Q: The target is 3-oxoadipate enol-lactonase from Alphaproteobacteria: MPIATASDGCPINYQVEGPASAPALMLCNSLGTNLHMWDEQATLWSQHFRLIRYDRRGHGQSGAPKGPYTMDMLGRDALAVADAAGARTFNWCGLSMGGMVGQWMGANARDRVQRLVLSNTHYYYDDKQPWNDRIKFARDNGLAKLSGPQMERWFTAAFRERSPQAVNKIVEMFVATKLDGFLGCCEAVRDMDFRASTPTITAPAMVIVGSKDPATLPEYGEAIHKMIKGSKITSFEAAHLSNVEQPKPYGEAVLNFLTEK

The starting binder is a nanobody, numbered sequentially along its chain: QVQLAESGGGLVQAGGSLRLSCAASGRTSKIYDMGWFRQAPGKERDFVAGIIFVINRTYYADSVKGRFTITRDNYKNTLYLQMDSLKPEDTAVYYCKGDSVDPDSYRLYEVWGQGTLVTVSS

Predicted structure:
């Protein structure tokens, strides 16, 4: 697996698949997952794109320096991956934290970003206390103890019952996340404020919400849709990891948006 | 709103076995992991064994690995601790613990049972 080097020397694990001459598509994960979060879409999307997936710092096979992290740092990591992969321009699909990095990309790297998919995400947390509580819980108890409540927020009860193997795959990614990286990312999410910058995004954008998502409410996506003039919004009957819970409709909707004229 | 009740403690000779039970009642759907702790006289409460439900993973203190086995029966909402090859240093009050987490605030609520005494005679 190739390695991109972040500006602070952090090694970032990534992979590239699909036709070398196809338009690039960068995928950016939810907090607490690795690049295999997108496996259910990879076969379809790699038929149409040069598909670039990476492990965020603190995750998967990437380095895990101590935090705090910032969205600026995480956005620059993604640009380092794009550069290492030879993608001067790219489309973006990000879920949750990946949608937050996507908003940073759309506002701060306009000349690099073609089309944006911003999935199951938010732009600003007015009340910091829930994030401070999550940070304290993870620090005091470890990620394994957080995994149960996390899966209840990430998947509907029906999905957890009918597809336990799919849930377990995500659980394994989550508990394998390095604690310092998880905490640093939590700090980046807690402290982000895109209220001024997200309305400046001019790239064509599609917002995705999960109608049953308790982690990033559908109303958060509706607000982002209103902030980004000309954007589209799509909903799936799913919780937070909508791409895992509704893999085919999600994959097709993103493909259609990214290939439309 | 969750209650835990331990049973199965008693007096046993060194080398013997005991099986502890912890029955959970009430709103058990919000319990994400459970475990066993023990407190010897004059000492702090020490971790013995735990299980995290969603990953079905068990954990053991080094002092009990290979001798103790934690299991769960979801239908009875009961946690078990099979204790084999018991030693006098295993003598303690054994407590069952459940961790309930508010998924909206991430506040931890610990639920403890009343404890059951295990005495291992030499």
């Amino acid at each position: 697996m190739p390695i991109a080097t972040a500006s602070d020397g952090c090694p970032i694990n990534y992979q590239v698949e699909g036709p070398a001459s196809a338009p690039a598509l960068m995928l950016c994960n939810s907090l607490g997952t690795n690049l295999h979060m997108w496996d259910e879409q990879a076969t379809l999307w790699s038929q149409h794109f040069r598909l670039i997936r990476y492990d965020r710092r603190g995750h998967g096979q990437s380095g895990a320096p101590k935090g705090p992290y910032t969205m600026d740092m995480l956005g620059r990591d993604a640009l380092a991956v794009a550069d290492a992969a030879g993608a001067r321009t790219f489309n973006w699909c990000g879920l949750s934290m990946g949608g937050m990095v996507g908003q940073w990309m759309g506002a701060n790297a306009r000349d690099r970003v073609q089309r944006l998919v911003l999935s199951n995400t938010h732009y600003y947390y007015d009340d910091k206390q829930p994030w401070n509580d999550r940070i304290k819980f993870a620090r005091d108890n470890g990620l394994a103890k957080l995994s149960g409540p996390q899966m209840e927020r990430w998947f509907t009860a029906a999905f957890r019952e009918r597809s336990p193997q799919a849930v377990n795959k995500i659980v394994e990614m989550f508990v394998a996340t390095k604690l310092d990286g998880f905490l640093g990312c939590c700090e980046a999410v807690r402290d982000m404020d895109f209220r001024a910058s997200t309305p400046t995004i001019t790239a064509p954008a599609m917002v995705i919400v999960g109608s049953k998502d308790p982690a990033t409410l559908p109303e958060y996506g509706e607000a982002i849709h209103k902030m980004i003039k000309g954007s589209k919004i799509t909903s799936f009957e799913a919780a937070h990891l909508s791409n895992v819970e509704q893999p085919k409709p999600y994959g097709e909707a993103v493909l259609n948006f990214l290939t439309e004229k | 709103q969750v209650q835990l009740a331990e049973s199965g403690g008693g007096l046993v000779q060194a080398g013997g076995s005991l099986r502890l039970s912890c029955a959970a009642s009430g709103r058990t759907s919000k319990i994400y992991d459970m475990g066993w702790f023990r407190q010897a006289p004059g000492k702090e409460r020490d971790f013995v064994a735990g299980i995290i439900f969603v990953i079905n993973r068990t954990y053991y203190a080094d002092s009990v690995k290979g001798r103790f086995t934690i299991t769960r029966d979801n239908y009875k909402n009961t946690l078990y601790l099979q204790m084999d090859s018991l030693k006098p240093e295993d003598t303690a009050v054994y407590y069952c613990k459940g961790d309930s987490v508010d998924p909206d605030s991430y506040r931890l609520y610990e639920v403890w049972g009343q404890g059951t005494l295990v005495t291992v005679s030499s």

A: All structures and outcomes here come from computational prediction, not from measurement.

Q: The first candidate combines binder edits Y32L and L108I. In CDR1, Y32 lies against the target's G148, P149 and E152 and hydrogen-bonds to E152. In CDR3, L108 just grazes the target's F137 and N141. Is predicted affinity enhanced over the starting design?

A: No, it is diminished, so the start remains the reference, meaning the best design so far. The candidate cannot be placed reliably on the target. Losing the tyrosine's ring and hydrogen bond may matter, but the two edits cannot be separated here.

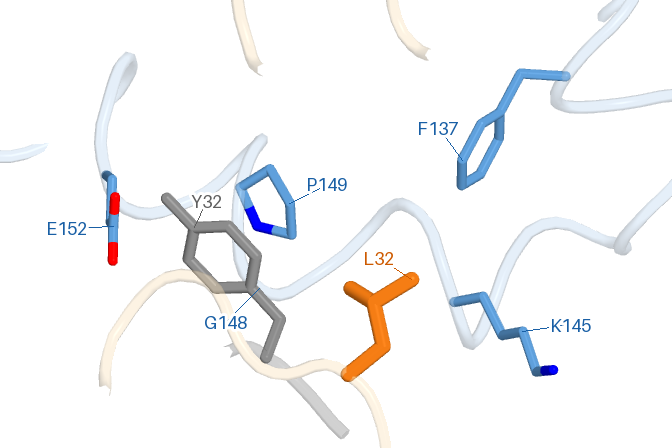
Y32L near the target's G148, P149 and E152, with the old side chain in gray, the new one in orange and target residues in blue. The close-ups each come from a single predicted structure, whose polar contacts are dashed; the text counts only contacts that most of the models share.

Q: K30 in CDR1 forms a salt bridge with the target's E152. Is modelled binding worse or better with K30R?

A: Neither; it is about the same, and K30 stays. Arginine keeps the positive charge but makes no lasting contact with the target, which suggests that this salt bridge contributes little.

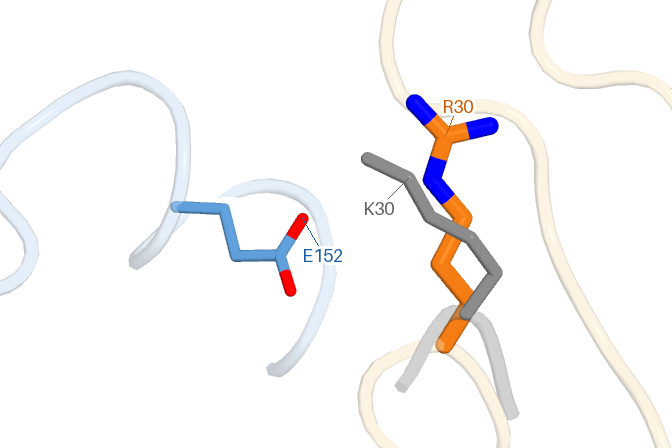
K30R shown with the target's E152.

Q: V54 in CDR2 rests on the target's S147, G148 and V171. Is the V54L candidate predicted to bind more tightly or more loosely than the reference?

A: More tightly, and it becomes the reference. L54 keeps S147 and V171 and trades G148 for M151. The longer side chain probably reaches further into this largely nonpolar patch.

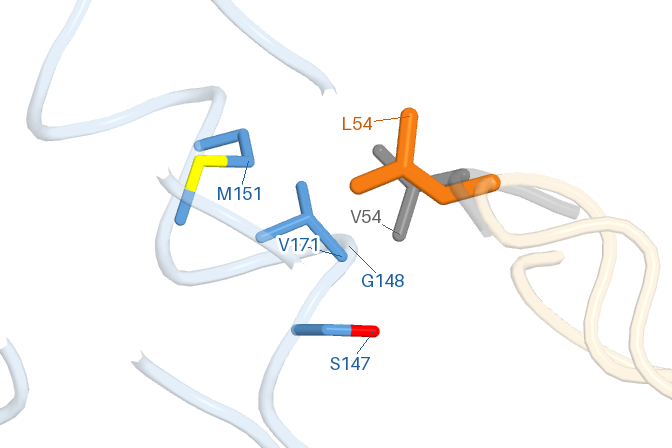
V54L among the target's S147, G148, M151 and V171.

Q: Next come I55V in CDR2 and L108I in CDR3. In the reference, I55 contacts the target's V171, and L108 contacts F137. Does the pair weaken predicted binding?

A: No, it strengthens it, and both edits are carried forward. V55 now meets V175, I108 stays against F137, and the binder's K30 makes closer contact with E152. Both edits preserve hydrophobic character, so a better fit of shapes is plausible, though neither can be credited alone. L108I also appeared in the first candidate, which makes Y32L the likelier cause of that loss.

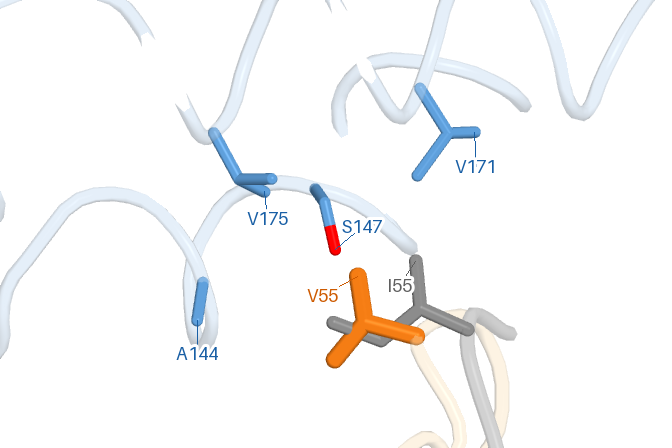
I55V with the target's A144, S147, V171 and V175.

Q: R57 in CDR2 touches the target's A144, and D99 in CDR3 forms a salt bridge with K145. After R57S and D99H, does predicted binding go down?

A: Yes, it falls sharply, and the reference stands. Neither new residue holds a contact. The binder's D33 also loses its salt bridge to K145, and a new hydrogen bond from the binder's Y59 to that lysine does not compensate. Stripping K145 of both acidic partners is a likely cause, although shortening R57 may contribute.

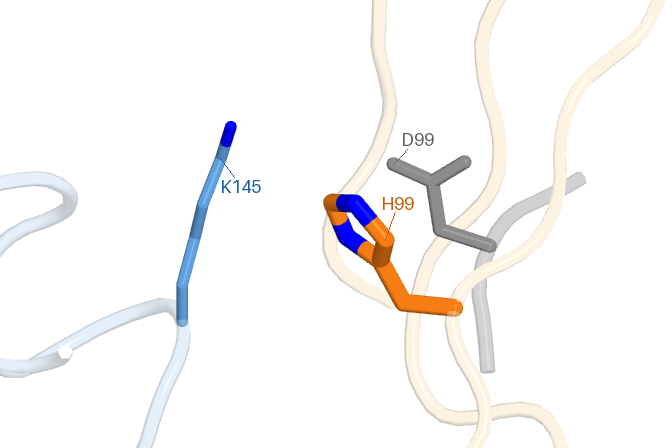
D99H shown with the target's K145.

Q: Y32 still covers the target's G148 and P149 and hydrogen-bonds to E152. Say the binder carries Y32K. Is the prediction a gain, a loss or no real change?

A: A loss, so the edit is dropped. A lysine might seem a natural partner for E152, but K32 finds no stable contact and the binder shifts. Its K30 leaves E152 and its I52 leaves A144, while L54 picks up the target's R160 and V55 picks up V167 and V171. A nearby opposite charge is apparently not enough to hold the original arrangement.

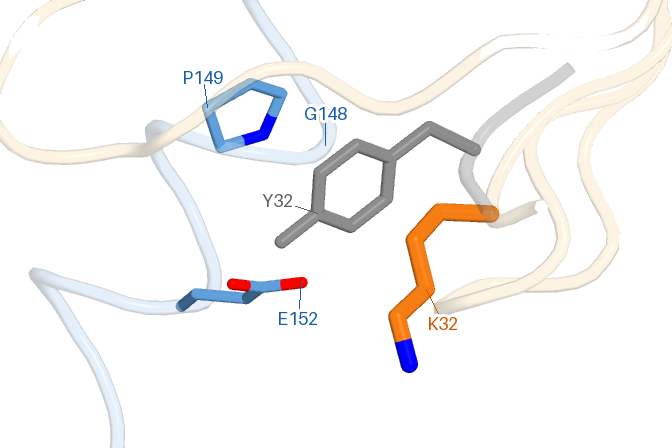
Y32K near the target's G148, P149 and E152.

Q: Now consider V55I with Y106F. V55 contacts the target's V175. Y106, in CDR3, nestles among D133, R134, F137 and L146 and hydrogen-bonds to R134. Is computed affinity enhanced over the reference?

A: No, it is greatly diminished, and neither edit is kept. I55 returns to V171, while F106 gives up the tyrosine's contacts and lies against R153. The binder's K30 and P103 also lose packing with E152 and P149, respectively. Phenylalanine lacks only the hydroxyl, so that group may fix the ring in its site. However, V55I reverses part of an earlier gain and could share the blame.

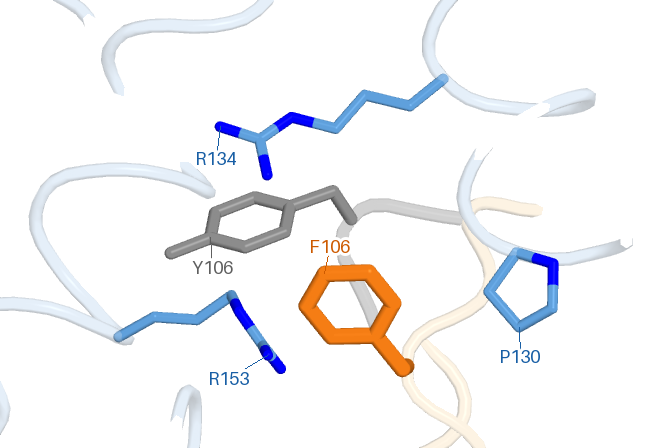
Y106F with the target's P130, R134 and R153, the old binder laid onto the new pose.

Q: Another candidate pairs Y32D with S105T. Y32 has its contacts with the target's G148, P149 and E152, and S105 in CDR3 only brushes D133. Is predicted binding worse or better?

A: Better, and this becomes the reference. T105 still only brushes D133. D32 sits close to E152, a like charge that would ordinarily repel it, and the binder's K30 loses its contacts with E152, salt bridge included. The binder's R57 gains a contact with V175. These changes do not readily explain the improvement, and it cannot be assigned to either edit.

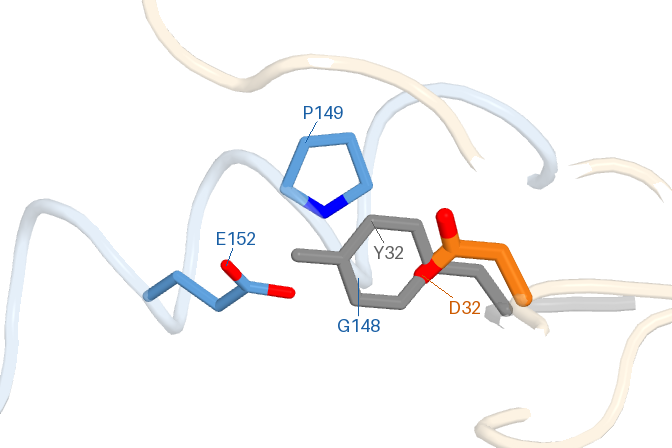
Y32D near the target's G148, P149 and E152.

Q: L54 lies against the target's S147 and V171, and Y106 occupies its site among D133, R134, F137 and L146. With L54S and Y106S, is the modelled binder tighter or looser?

A: Far looser, and the reference is unchanged. No dependable binding arrangement emerges. Serine is small and polar, so the pair probably removes too much buried surface from two separate patches. How much each edit costs is unclear.

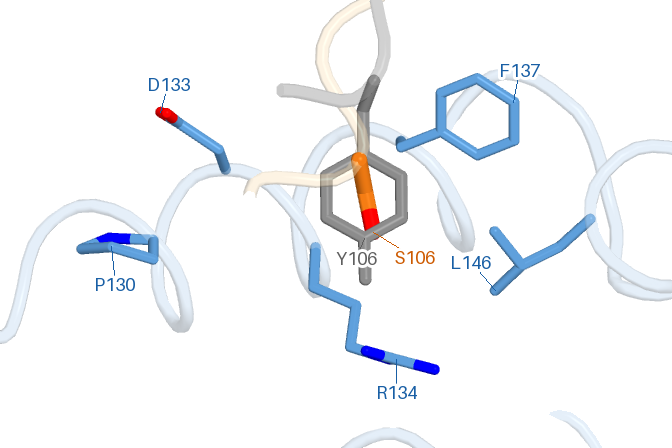
Y106S with the target's P130, D133, R134, F137 and L146.

Q: D104 in CDR3 forms a salt bridge with the target's R153, and nearby Y106 has its hydrogen bond to R134 and its ring contacts. Do D104P and Y106T weaken predicted binding?

A: Yes, severely, and both are discarded. The binder's position on the target is again uncertain. Threonine has a hydroxyl but lacks tyrosine's reach and flat face. Proline removes the charge and restricts the backbone, here directly after the binder's P103. Either edit could disrupt the loop's fit.

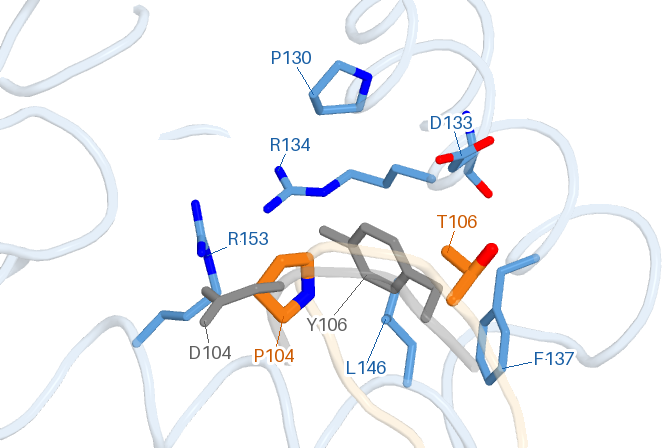
D104P and Y106T with the target's D133, R134, F137, L146 and R153, the candidate laid onto the earlier design's pose.

Q: V101 in CDR3 touches the target's F137 and P149, and D104 pairs with R153. Does computed binding drop after V101I and D104V?

A: No, it stays about level, so the reference is retained. I101 keeps both contacts and adds K145, while V104 hardly reaches R153. Either the salt bridge is dispensable or the isoleucine offsets its loss. This suggests that losing the charge at 104 was not the whole reason for the previous candidate's decline.

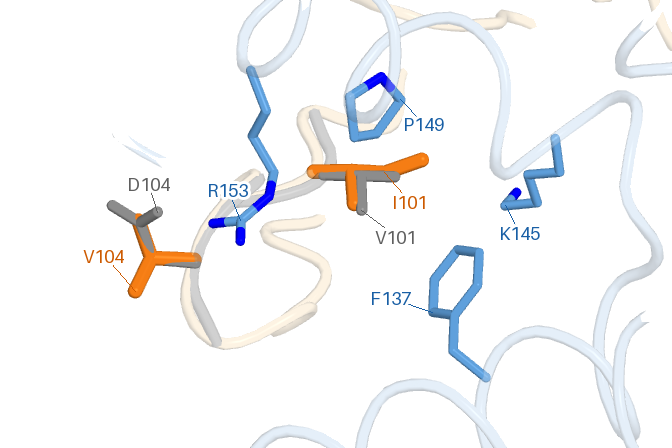
V101I and D104V with the target's F137, K145, P149 and R153.

Q: D32 sits near the like-charged E152 of the target. Suppose D32L is the only edit. Is a gain, a loss or no real change expected?

A: A large loss, and D32 stays. The candidate has no trustworthy placement on the target. Removing a repulsion might be expected to help, yet leucine has now appeared here in two losing candidates, this time alone. Tyrosine and aspartate are both accommodated while leucine and lysine fare poorly, so neither size nor charge gives a simple rule. An effect on the shape of CDR1 is possible, but the contacts do not settle it.

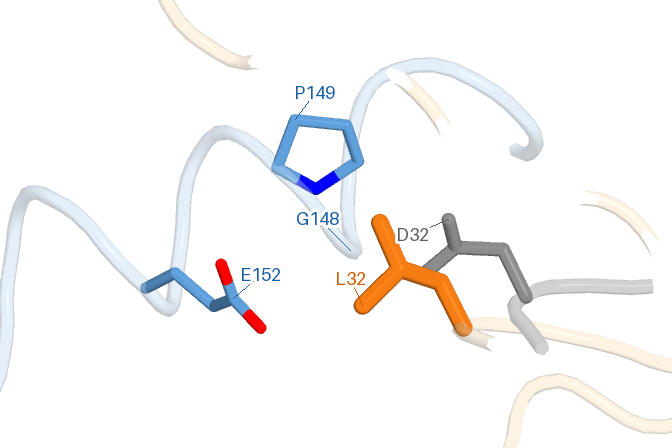
D32L near the target's G148, P149 and E152.

Q: Take V101P with Y106N. V101 spans the target's F137 and P149, and Y106 contacts D133, R134, F137 and L146. Does this candidate show enhanced predicted affinity?

A: No, it is much diminished, and the reference holds. P101 keeps only P149, and N106 merely skims D133. The binder's V55 gains V171, while its I52 loses K145. Both edited positions let go of F137, so weaker coverage of that aromatic side chain is a plausible cause, along with the missing hydrogen bond to R134.

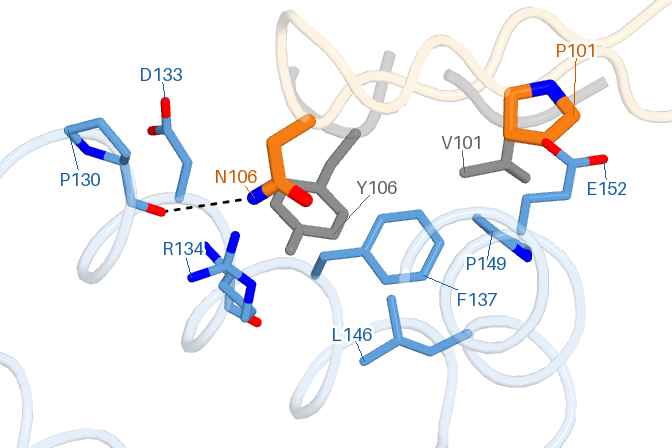
V101P and Y106N with the target's D133, R134, F137, L146 and P149.

Q: V101 and I108 both touch the target's F137, and V101 also touches P149. Is modelled binding worse or better with V101Y and I108W?

A: Far worse, so neither is adopted. The prediction offers no convincing complex. Aromatic rings can stack with phenylalanine, but two bulky replacements probably crowd a space that suits compact side chains. Either one alone remains untested.

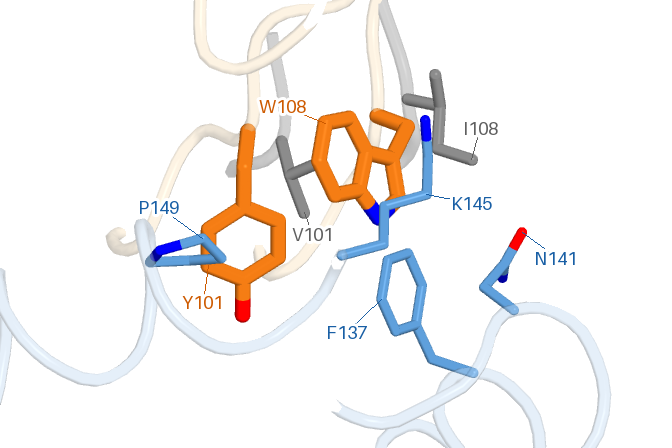
V101Y and I108W with the target's F137, N141, K145 and P149, the candidate laid onto the earlier design's pose.

Q: Which design is best overall?

A: The one carrying Y32D, V54L, I55V, S105T and L108I. It is predicted to bind far better than the start, with moderate confidence in its interface.

Its sequence is: QVQLAESGGGLVQAGGSLRLSCAASGRTSKIDDMGWFRQAPGKERDFVAGIIFLVNRTYYADSVKGRFTITRDNYKNTLYLQMDSLKPEDTAVYYCKGDSVDPDTYRIYEVWGQGTLVTVSS

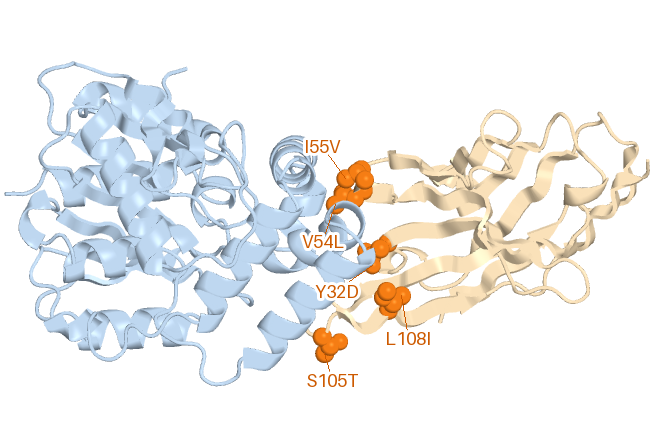
The whole final complex, with the target in pale blue, the binder in pale orange and the side chains that differ from the start as orange spheres.

Q: What does this target want from a binder?

A: The predictions favor nonpolar contact across its helical face, supported by a few polar partners. In CDR3, they favor tyrosine at 106, lying among the target's D133, R134, F137 and L146 and hydrogen-bonding to R134. Every candidate that replaces it fares far worse, though always with a second edit. Compact branched side chains at binder positions 101 and 108 suit the target's F137.

In CDR2, leucine at 54 suits the target's S147 and V171, and it is the one gain traced to a single edit. Valine at 55 lies against V175. The binder's D33 and D99 give the target's K145 acidic partners that appear worth keeping, whereas the salt bridges from binder positions 30 and 104 look more negotiable. Aspartate at 32 belongs to the best design, for unclear reasons.

The predictions argue against leucine or lysine at 32, against replacing Y106 or D99, and against large aromatics at 101 and 108 together.